Side-chain replacements in a minibinder for a putative pre-16S rRNA nuclease

The starting design is an 84-residue helical minibinder that lays its third and fourth helices against a putative pre-16S rRNA nuclease from Alphaproteobacteria. All structures and outcomes here are computed rather than measured, and real binding may differ.

Target sequence: MRLLGIDLGDKTVGLSLSDTTWTIASPYQTLARSSDQKAIDDLKKVIQEFSIMAIVMGYPLNMNGSAGPQSQKVVQFSEKLLTNHKIPLLLWDERLSTAAVTRTLITADVSRKKQKKAVDKLAATFILQGVLDSLNF

Starting design: DEEEEEEEEFIELAKKIIELAKKGKFDEVDEVIDEMLDSLEFYEADKENAKKIIFGLLDSFLIVGFDENFLLQLLFLFLKKRNQ

Predicted complex (target, then binder):
């Protein structure tokens, strides 16, 4: 059984998968978000194919910990998903994952433009990996 | 039998945590979480990560409202089974 990481974008849904031991997150796919129902239908296929037991959804809080407009969009999408498919869902604070990605890319001497693109492409993976690292107890 | 009894105790504490969280009694939630983690023999250093996961799940449940039985299953798998 695996965990599914999700980074919700305006036009895309970024996906990552855990291994079966919940140790390593890997990027999987980017779904089109032409409509939320289409994205949810595609997600249900992924959940079934990989026997996903829970979703880790990126939750973009402000640095002071308060919810912002993007976090409200994430909650609305999550509620619609759960109406269509009953699965446990963990909202996870993106602030820590984004900071870790940026620090790694700076160490690797990656340009600021490449840093932003790398963060956008890897966000679902770093979100899921943050949860997996916190399960290491 | 000992394993079944320990599993029943864990489930009882987890249900208590969920009910207290639904009532907004977070001071009591924190106390019951400590009791549960002590019964699972968590090292003090590991309790911080365990609490992040537990409160994350509770907040997610309260914000989004998924099936309480799935919350119980995740708490069991993340804390009881993974600690084995």
């Amino acid at each position: 059984m695996r965990l599914l990481g999700i980074d919700l974008g305006d036009k895309t849904v970024g996906l990552s998968l855990s291994d079966t031991t919940w140790t390593i997150a890997s990027p999987y796919q980017t779904l089109a978000r032409s409509s939320d129902q289409k994205a949810i239908d595609d997600l249900k296929k992924v959940i079934q194919e990989f026997s996903i037991m829970a979703i880790v959804m990126g939750y973009p809080l402000n640095m002071n910990g308060s919810a912002g407009p993007q976090s409200q969009k994430v909650v609305q999408f999550s509620e619609k998903l759960l109406t269509n498919h009953k699965i446990p869902l963990l909202l996870w604070d993106e602030r820590l994952s984004t900071a870790a990605v940026t620090r790694t890319l700076i160490t690797a001497d990656v340009s600021r433009k490449k840093q932003k693109k790398a963060v956008d492409k890897l966000a679902a993976t770093f979100i899921l990996q943050g949860v997996l690292d916190s399960l290491n107890f | 039998d000992e394993e079944e009894e320990e599993e029943e105790e864990f489930i009882e504490l987890a249900k208590k945590i969920i009910e207290l969280a639904k009532k907004g009694k977070f001071d009591e939630v924190d106390e019951v979480i400590d009791e549960m983690l002590d019964s699972l023999e968590f090292y003090e250093a590991d309790k911080e990560n365990a609490k992040k996961i537990i409160f994350g799940l509770l907040d997610s449940f309260l914000i989004v409202g998924f099936d309480e039985n799935f919350l119980l299953q995740l708490l069991f798998l993340f804390l009881k089974k993974r600690n084995q």

Binder helix 3 runs from the target's terminal Phe137 across the strand bearing Leu90, Leu91 and Trp92. Helix 4 meets the target loops around Pro88 and Trp22 and returns to Phe137. Each candidate makes one or more replacements in the reference, the best binder design so far.

1. What does Phe42→Leu do in the loop before helix 3? The candidate ranks far lower than the reference. Leucine still touches target Phe137, but binder Arg82 loses its hydrogen bonds to the backbone of target Thr21 and Leu135. Pairing an aromatic ring with Phe137 may help seat this end of the interface.

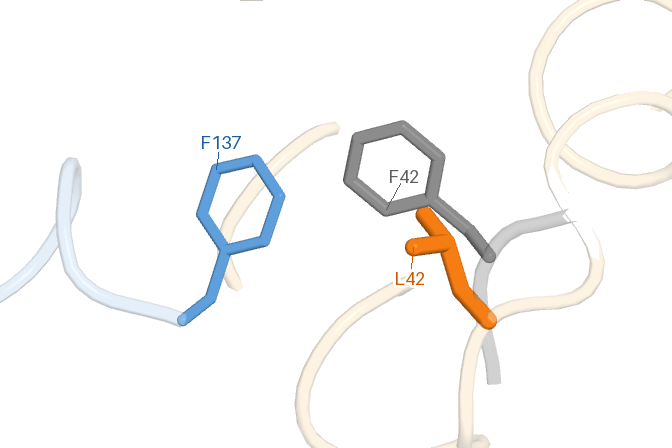
Phe42→Leu beside target Phe137, with the old side chain gray, the new one orange and the target residue blue. Only one of the repeated predictions is pictured each time, with dashes for its possible hydrogen bonds; a bond that most other predictions lack is treated as absent in the text.

2. How does Gly56→Val in helix 3 fare? It comes out behind in the prediction. Glycine only grazes target Leu90, whereas valine rests against Leu90 and Trp92. However, binder Asn49, Ile53 and Leu79 lose contacts with the target's C-terminal stretch, suggesting that the added bulk disturbs the fit further along.

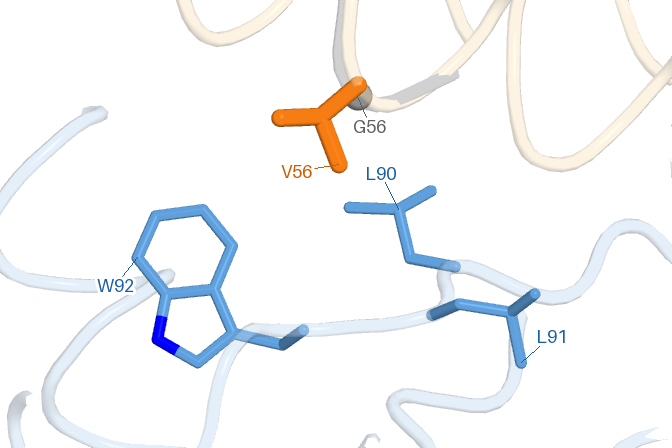
Gly56→Val with target Leu90, Leu91 and Trp92.

3. What follows from Ser60→Glu/Leu74→Glu? The modelled interface deteriorates sharply, and the binder can no longer be placed reliably. In the reference, Ser60 hydrogen-bonds to the backbone of target Leu91, and Leu74 lies against target Ala54 and Pro88. Burying negative charges on this nonpolar surface is probably costly, though neither replacement can be blamed alone.

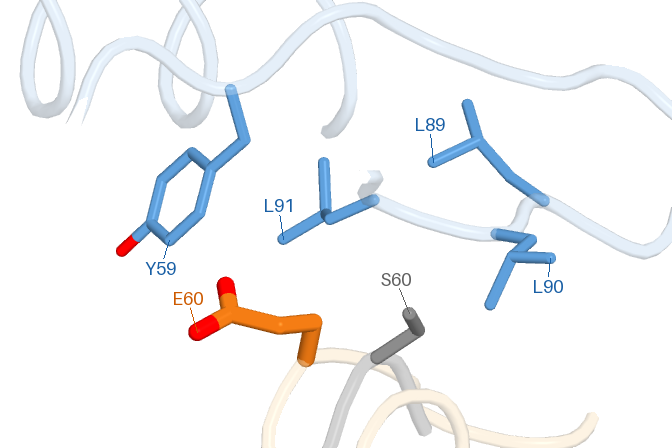
Ser60→Glu, laid onto the reference pose, with target Tyr59, Leu89, Leu90 and Leu91.

4. Where does Leu57→His leave the design? It falls far behind in the prediction. Leucine meets target Leu90 from the middle of helix 3, while the histidine candidate has no dependable binding position. A rigid, polar ring plausibly suits this hydrophobic spot poorly.

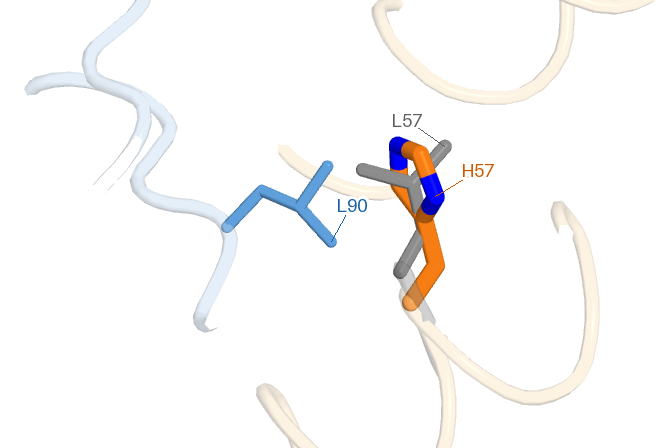
Leu57→His next to target Leu90.

5. What is the effect of Leu57→Ala/Phe66→Met? The pair outperforms the reference in silico and is carried forward. Alanine only brushes target Leu90, methionine keeps the loop's contact with target Pro88, and binder Val64 gains target Val75. A smaller side chain and a more flexible one may let the binder settle differently, but their contributions cannot be separated.

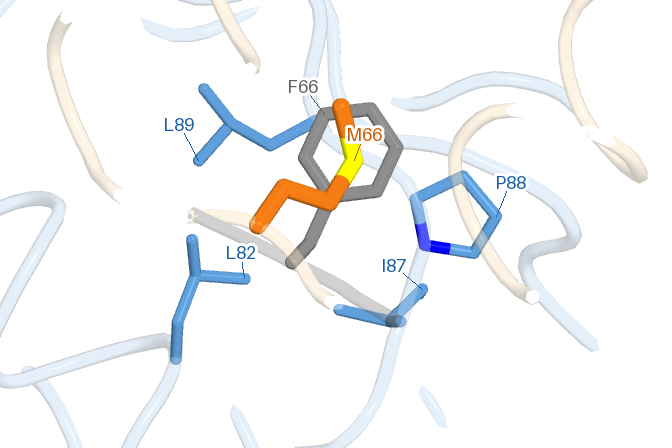
Phe66→Met with target Leu82, Ile87, Pro88 and Leu89.

6. How does Ile53→Tyr compare? It ranks about level, so the reference stands. Isoleucine touches target Trp92, Ser134 and Leu135, and tyrosine exchanges Ser134 for Leu90 and Val131. Meanwhile binder Met66 loses target Pro88 and binder Phe78 loses target Leu3, so gains and losses may cancel.

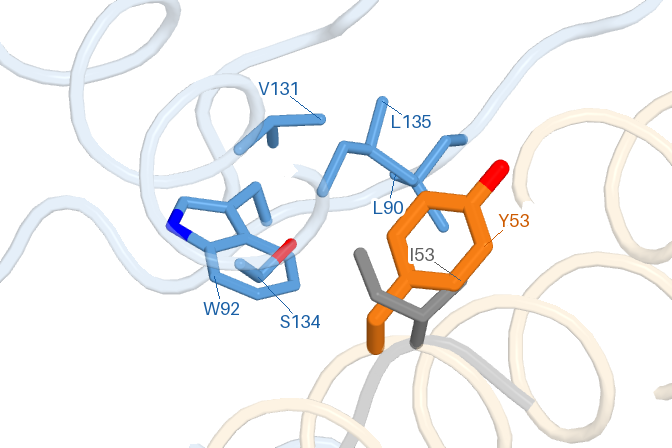
Ile53→Tyr among target Leu90, Trp92, Val131, Ser134 and Leu135.

7. What happens with Lys52→Ile? The prediction is essentially unchanged, and lysine stays. Both side chains lean on target Trp92. The carbon portion of lysine probably already supplies the nonpolar contact that isoleucine offers.

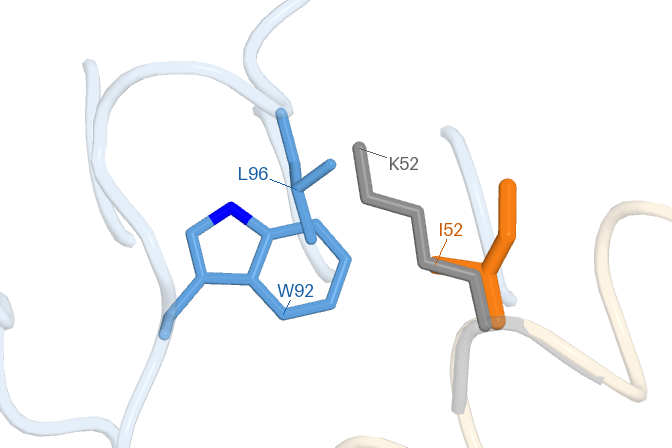
Lys52→Ile near target Trp92 and Leu96.

8. How does the design respond to Met66→Arg/Leu74→Lys? It underperforms heavily in silico. The binder shifts on the target, with position 66 leaving target Pro88 for Leu82, while Lys74 keeps target Pro88 and adds Met53. The surface around that proline seems to prefer uncharged partners, although either replacement could be responsible.

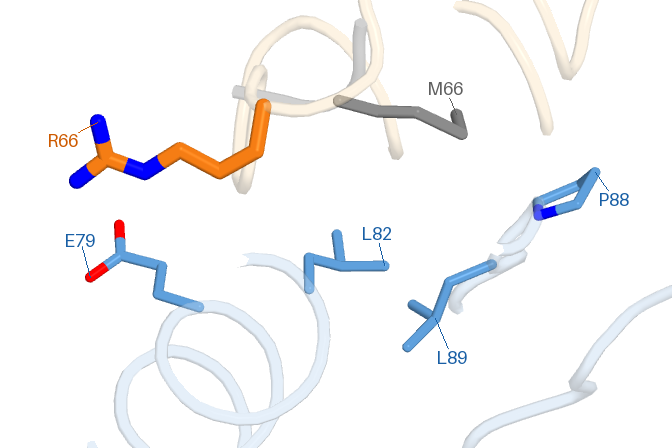
Met66→Arg with target Glu79, Leu82, Pro88 and Leu89.

9. What does Arg82→Asn do at the end of helix 4? This candidate ranks lower. Arginine lies against target Phe137, and asparagine keeps that contact while also touching target Leu135 and hydrogen-bonding to its backbone. Binder Leu79 does lose target Phe137, but the contacts do not clearly explain the decline.

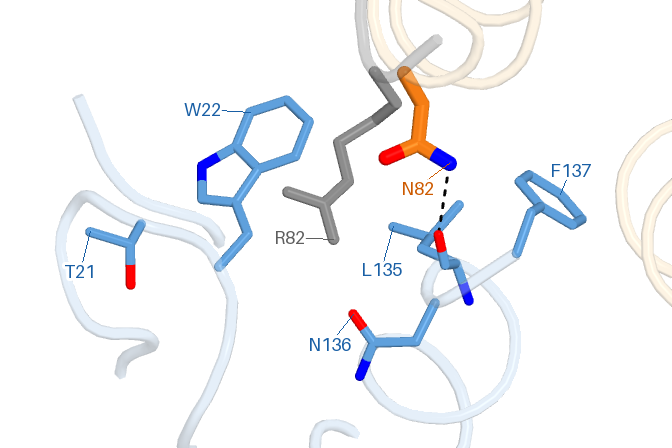
Arg82→Asn with target Thr21, Trp22, Leu135, Asn136 and Phe137.

10. How does Ala50→Tyr turn out? The modelled interface deteriorates. Alanine sits against target Phe137, and tyrosine reaches Leu135 as well. Yet binder Phe78 loses target Leu3 and Trp22, and binder Leu79 loses target Phe137, as though the large ring crowds helix 4 away from its partners.

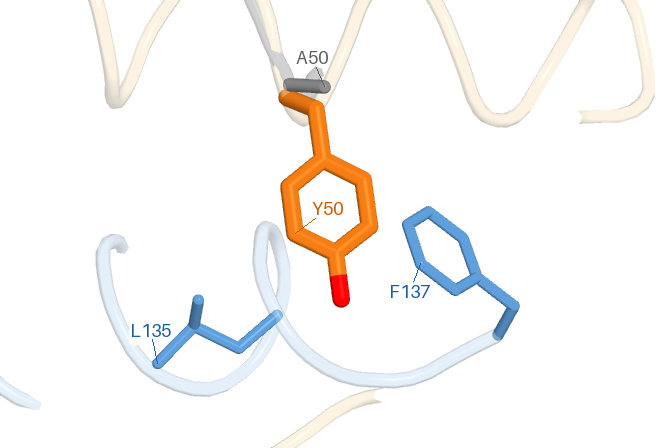
Ala50→Tyr beside target Leu135 and Phe137.

11. What comes of Phe70→Leu in helix 4? It comes out ahead in the prediction and becomes the reference. Leucine covers target Lys86, Ile87 and Pro88 just as phenylalanine does. Binder Ser60 gains a hydrogen bond to the backbone of target Leu89, though some other helix 3 contacts disappear. The smaller side chain may fit this loop more comfortably.

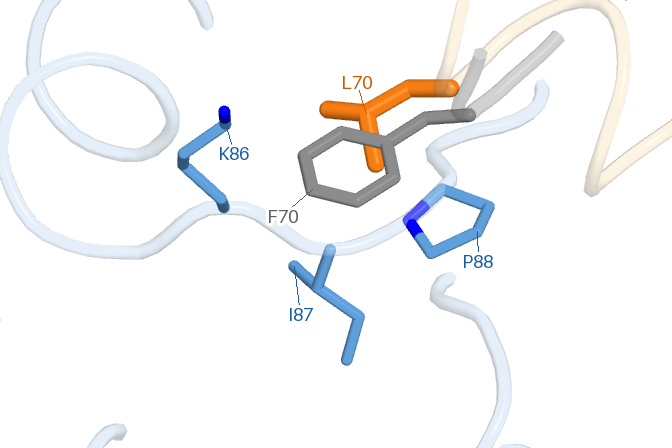
Phe70→Leu against target Lys86, Ile87 and Pro88.

12. Where does Asp59→Ala place the candidate? It ranks below the reference. Aspartate touches target Leu91, alanine has no lasting target contact, and binder Ser60 loses its hydrogen bond to target Leu89. Removing a charged group may also matter, so the lost contacts need not be the cause.

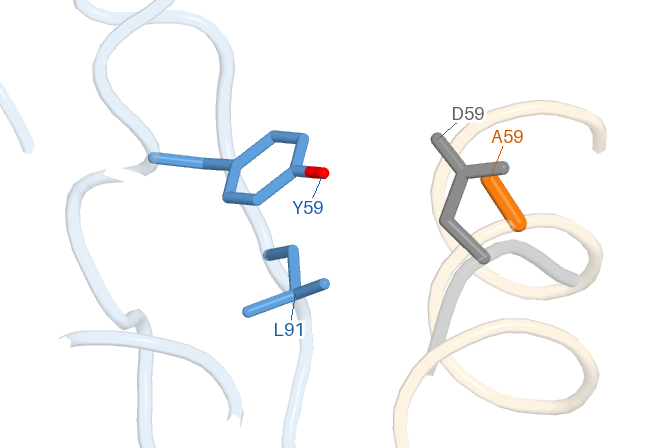
Asp59→Ala near target Tyr59 and Leu91.

13. What about Asp59→Glu? It performs about equally in silico, and aspartate is retained. Like alanine, glutamate gives up target Leu91, and the bond from binder Ser60 to target Leu89 again disappears. Similar losses with a different outcome suggest that an acidic side chain matters more here than those contacts do.

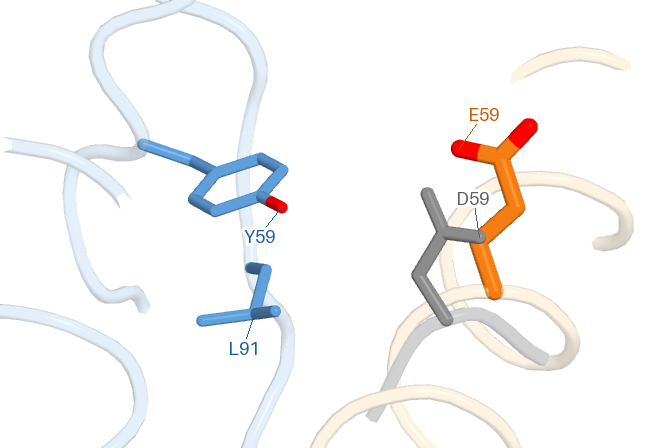
Asp59→Glu near target Tyr59 and Leu91.

14. What difference does Leu79→Ile make? The modelled interface improves, making this the new reference. Both isomers touch target Phe137. Binder Ile53 regains target Ser134 and binder Ile63 picks up target Tyr59 and Leu91, while binder Ser60 loses target Leu89. Branching nearer the backbone may adjust how the helices sit, but the local contact alone gives no explanation.

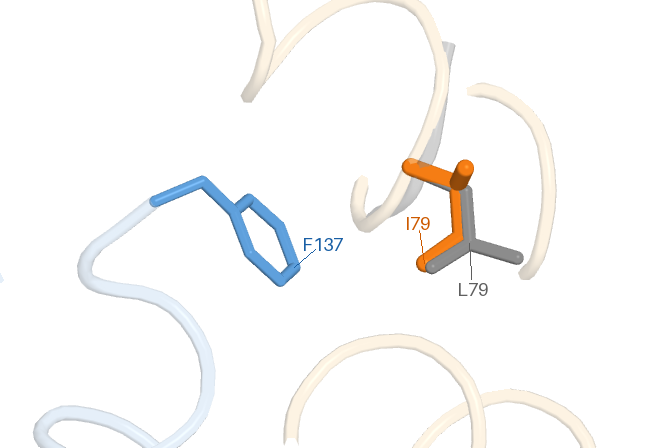
Leu79→Ile beside target Phe137.

15. How does Val64→Tyr fare at the end of helix 3? It ranks far lower. Valine nestles against target Val75 and Leu82. Tyrosine instead spans target Glu79, Leu82, Leu89 and Leu91, hydrogen-bonding to the Leu89 backbone. Binder Met66 loses target Pro88 and Leu89, so the ring probably gains its contacts by displacing a neighbor.

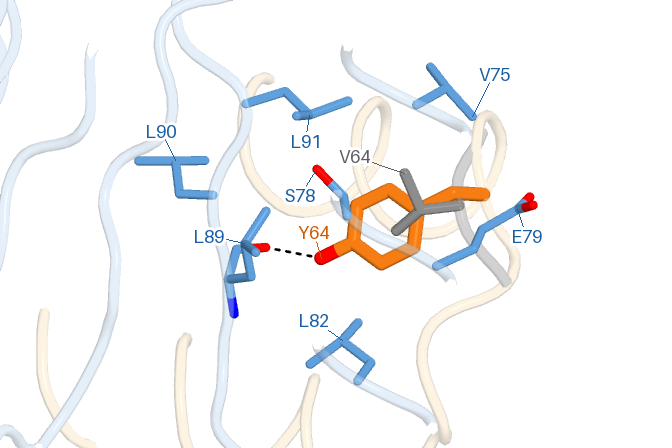
Val64→Tyr with target Val75, Glu79, Leu82, Leu89 and Leu91.

16. What does Ile33→Ala in helix 2 bring? The candidate draws roughly level in the prediction and is not adopted. Neither side chain makes sustained contact with the target, which probably explains the indifference, even though binder Met66 loses target Leu89.

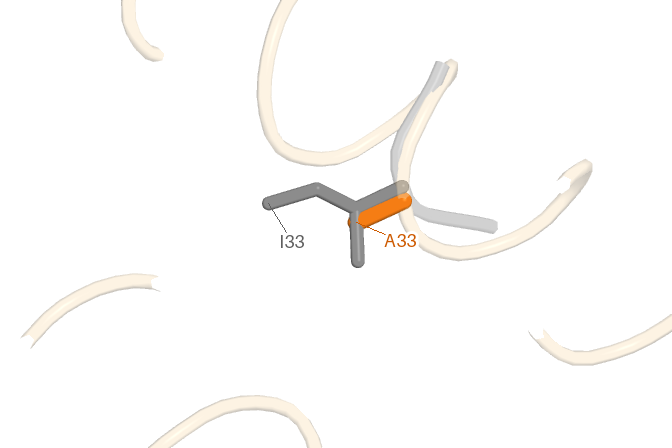
Ile33→Ala, with no target residue near enough to be drawn.

17. How does Lys52→Arg perform? The ranking hardly moves, and the reference is kept. Lysine now only skims target Trp92 and Ser134, while arginine rests more fully on Trp92 and other helix 3 contacts are traded. As with isoleucine here, the choice of side chain seems to matter little.

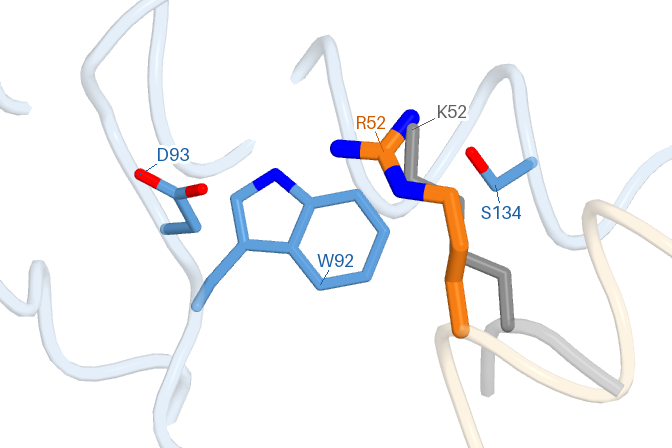
Lys52→Arg with target Trp92, Asp93 and Ser134.

18. What results from Phe78→Val in helix 4? It underperforms the reference in silico. Phenylalanine reaches a hydrophobic cluster of target Leu3, Trp22, Ala54, Leu90 and Leu135, whereas valine touches only target Phe137. Valine is presumably too short to fill the site, and new contacts from binder Lys80 to target Trp22 and Met53 do not compensate.

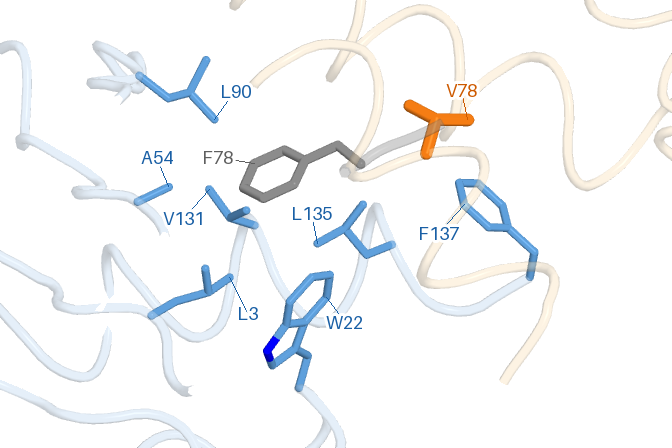
Phe78→Val among target Leu3, Trp22, Ala54, Leu90, Leu135 and Phe137.

The best design overall is candidate 14, which carries Leu57→Ala/Phe66→Met/Phe70→Leu/Leu79→Ile. It ranks far higher than the starting design, and its interface is predicted with confidence.

Final design: DEEEEEEEEFIELAKKIIELAKKGKFDEVDEVIDEMLDSLEFYEADKENAKKIIFGALDSFLIVGMDENLLLQLLFLFIKKRNQ

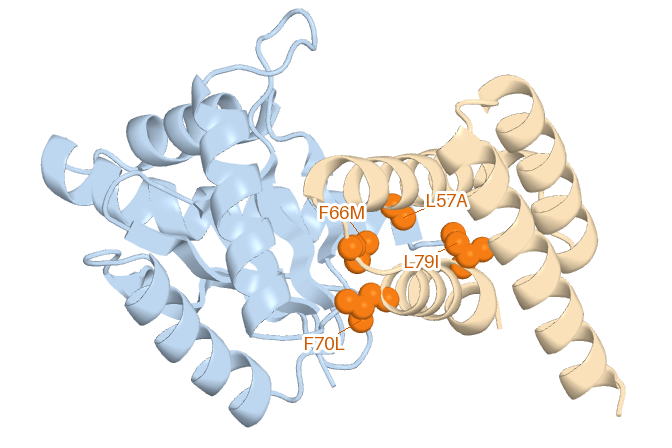
The final complex, with the target pale blue, the binder pale orange and the side chains that differ from the start as orange spheres.

Against this target, the predictions favor a mostly hydrophobic binder face with closely matched side-chain sizes. Binder Phe78 supplies a large ring to the cluster around target Trp22 and Leu135, with binder Leu77 alongside. Target Phe137 is best served by an aromatic Phe42, a small Ala50 and a branched Ile79. The target's Pro88 loop takes nonpolar Met66, Leu70 and Leu74, and binder Ile53, Ile63 and Val64 extend the nonpolar contact along helix 3. Binder Ser60 and Arg82 add hydrogen bonds to the target backbone, and position 59 does better with an acidic residue than with alanine. Binder positions 33, 52 and 53 tolerate the replacements tried.

The predictions disfavor extra bulk at binder positions 50, 56 and 64, even when it adds local contacts, and smaller side chains at 42, 78 and 82. They also go against histidine at 57 and the paired charges tried at 60 and 74 or at 66 and 74, all of which face the nonpolar stretch from target Pro88 to Leu91.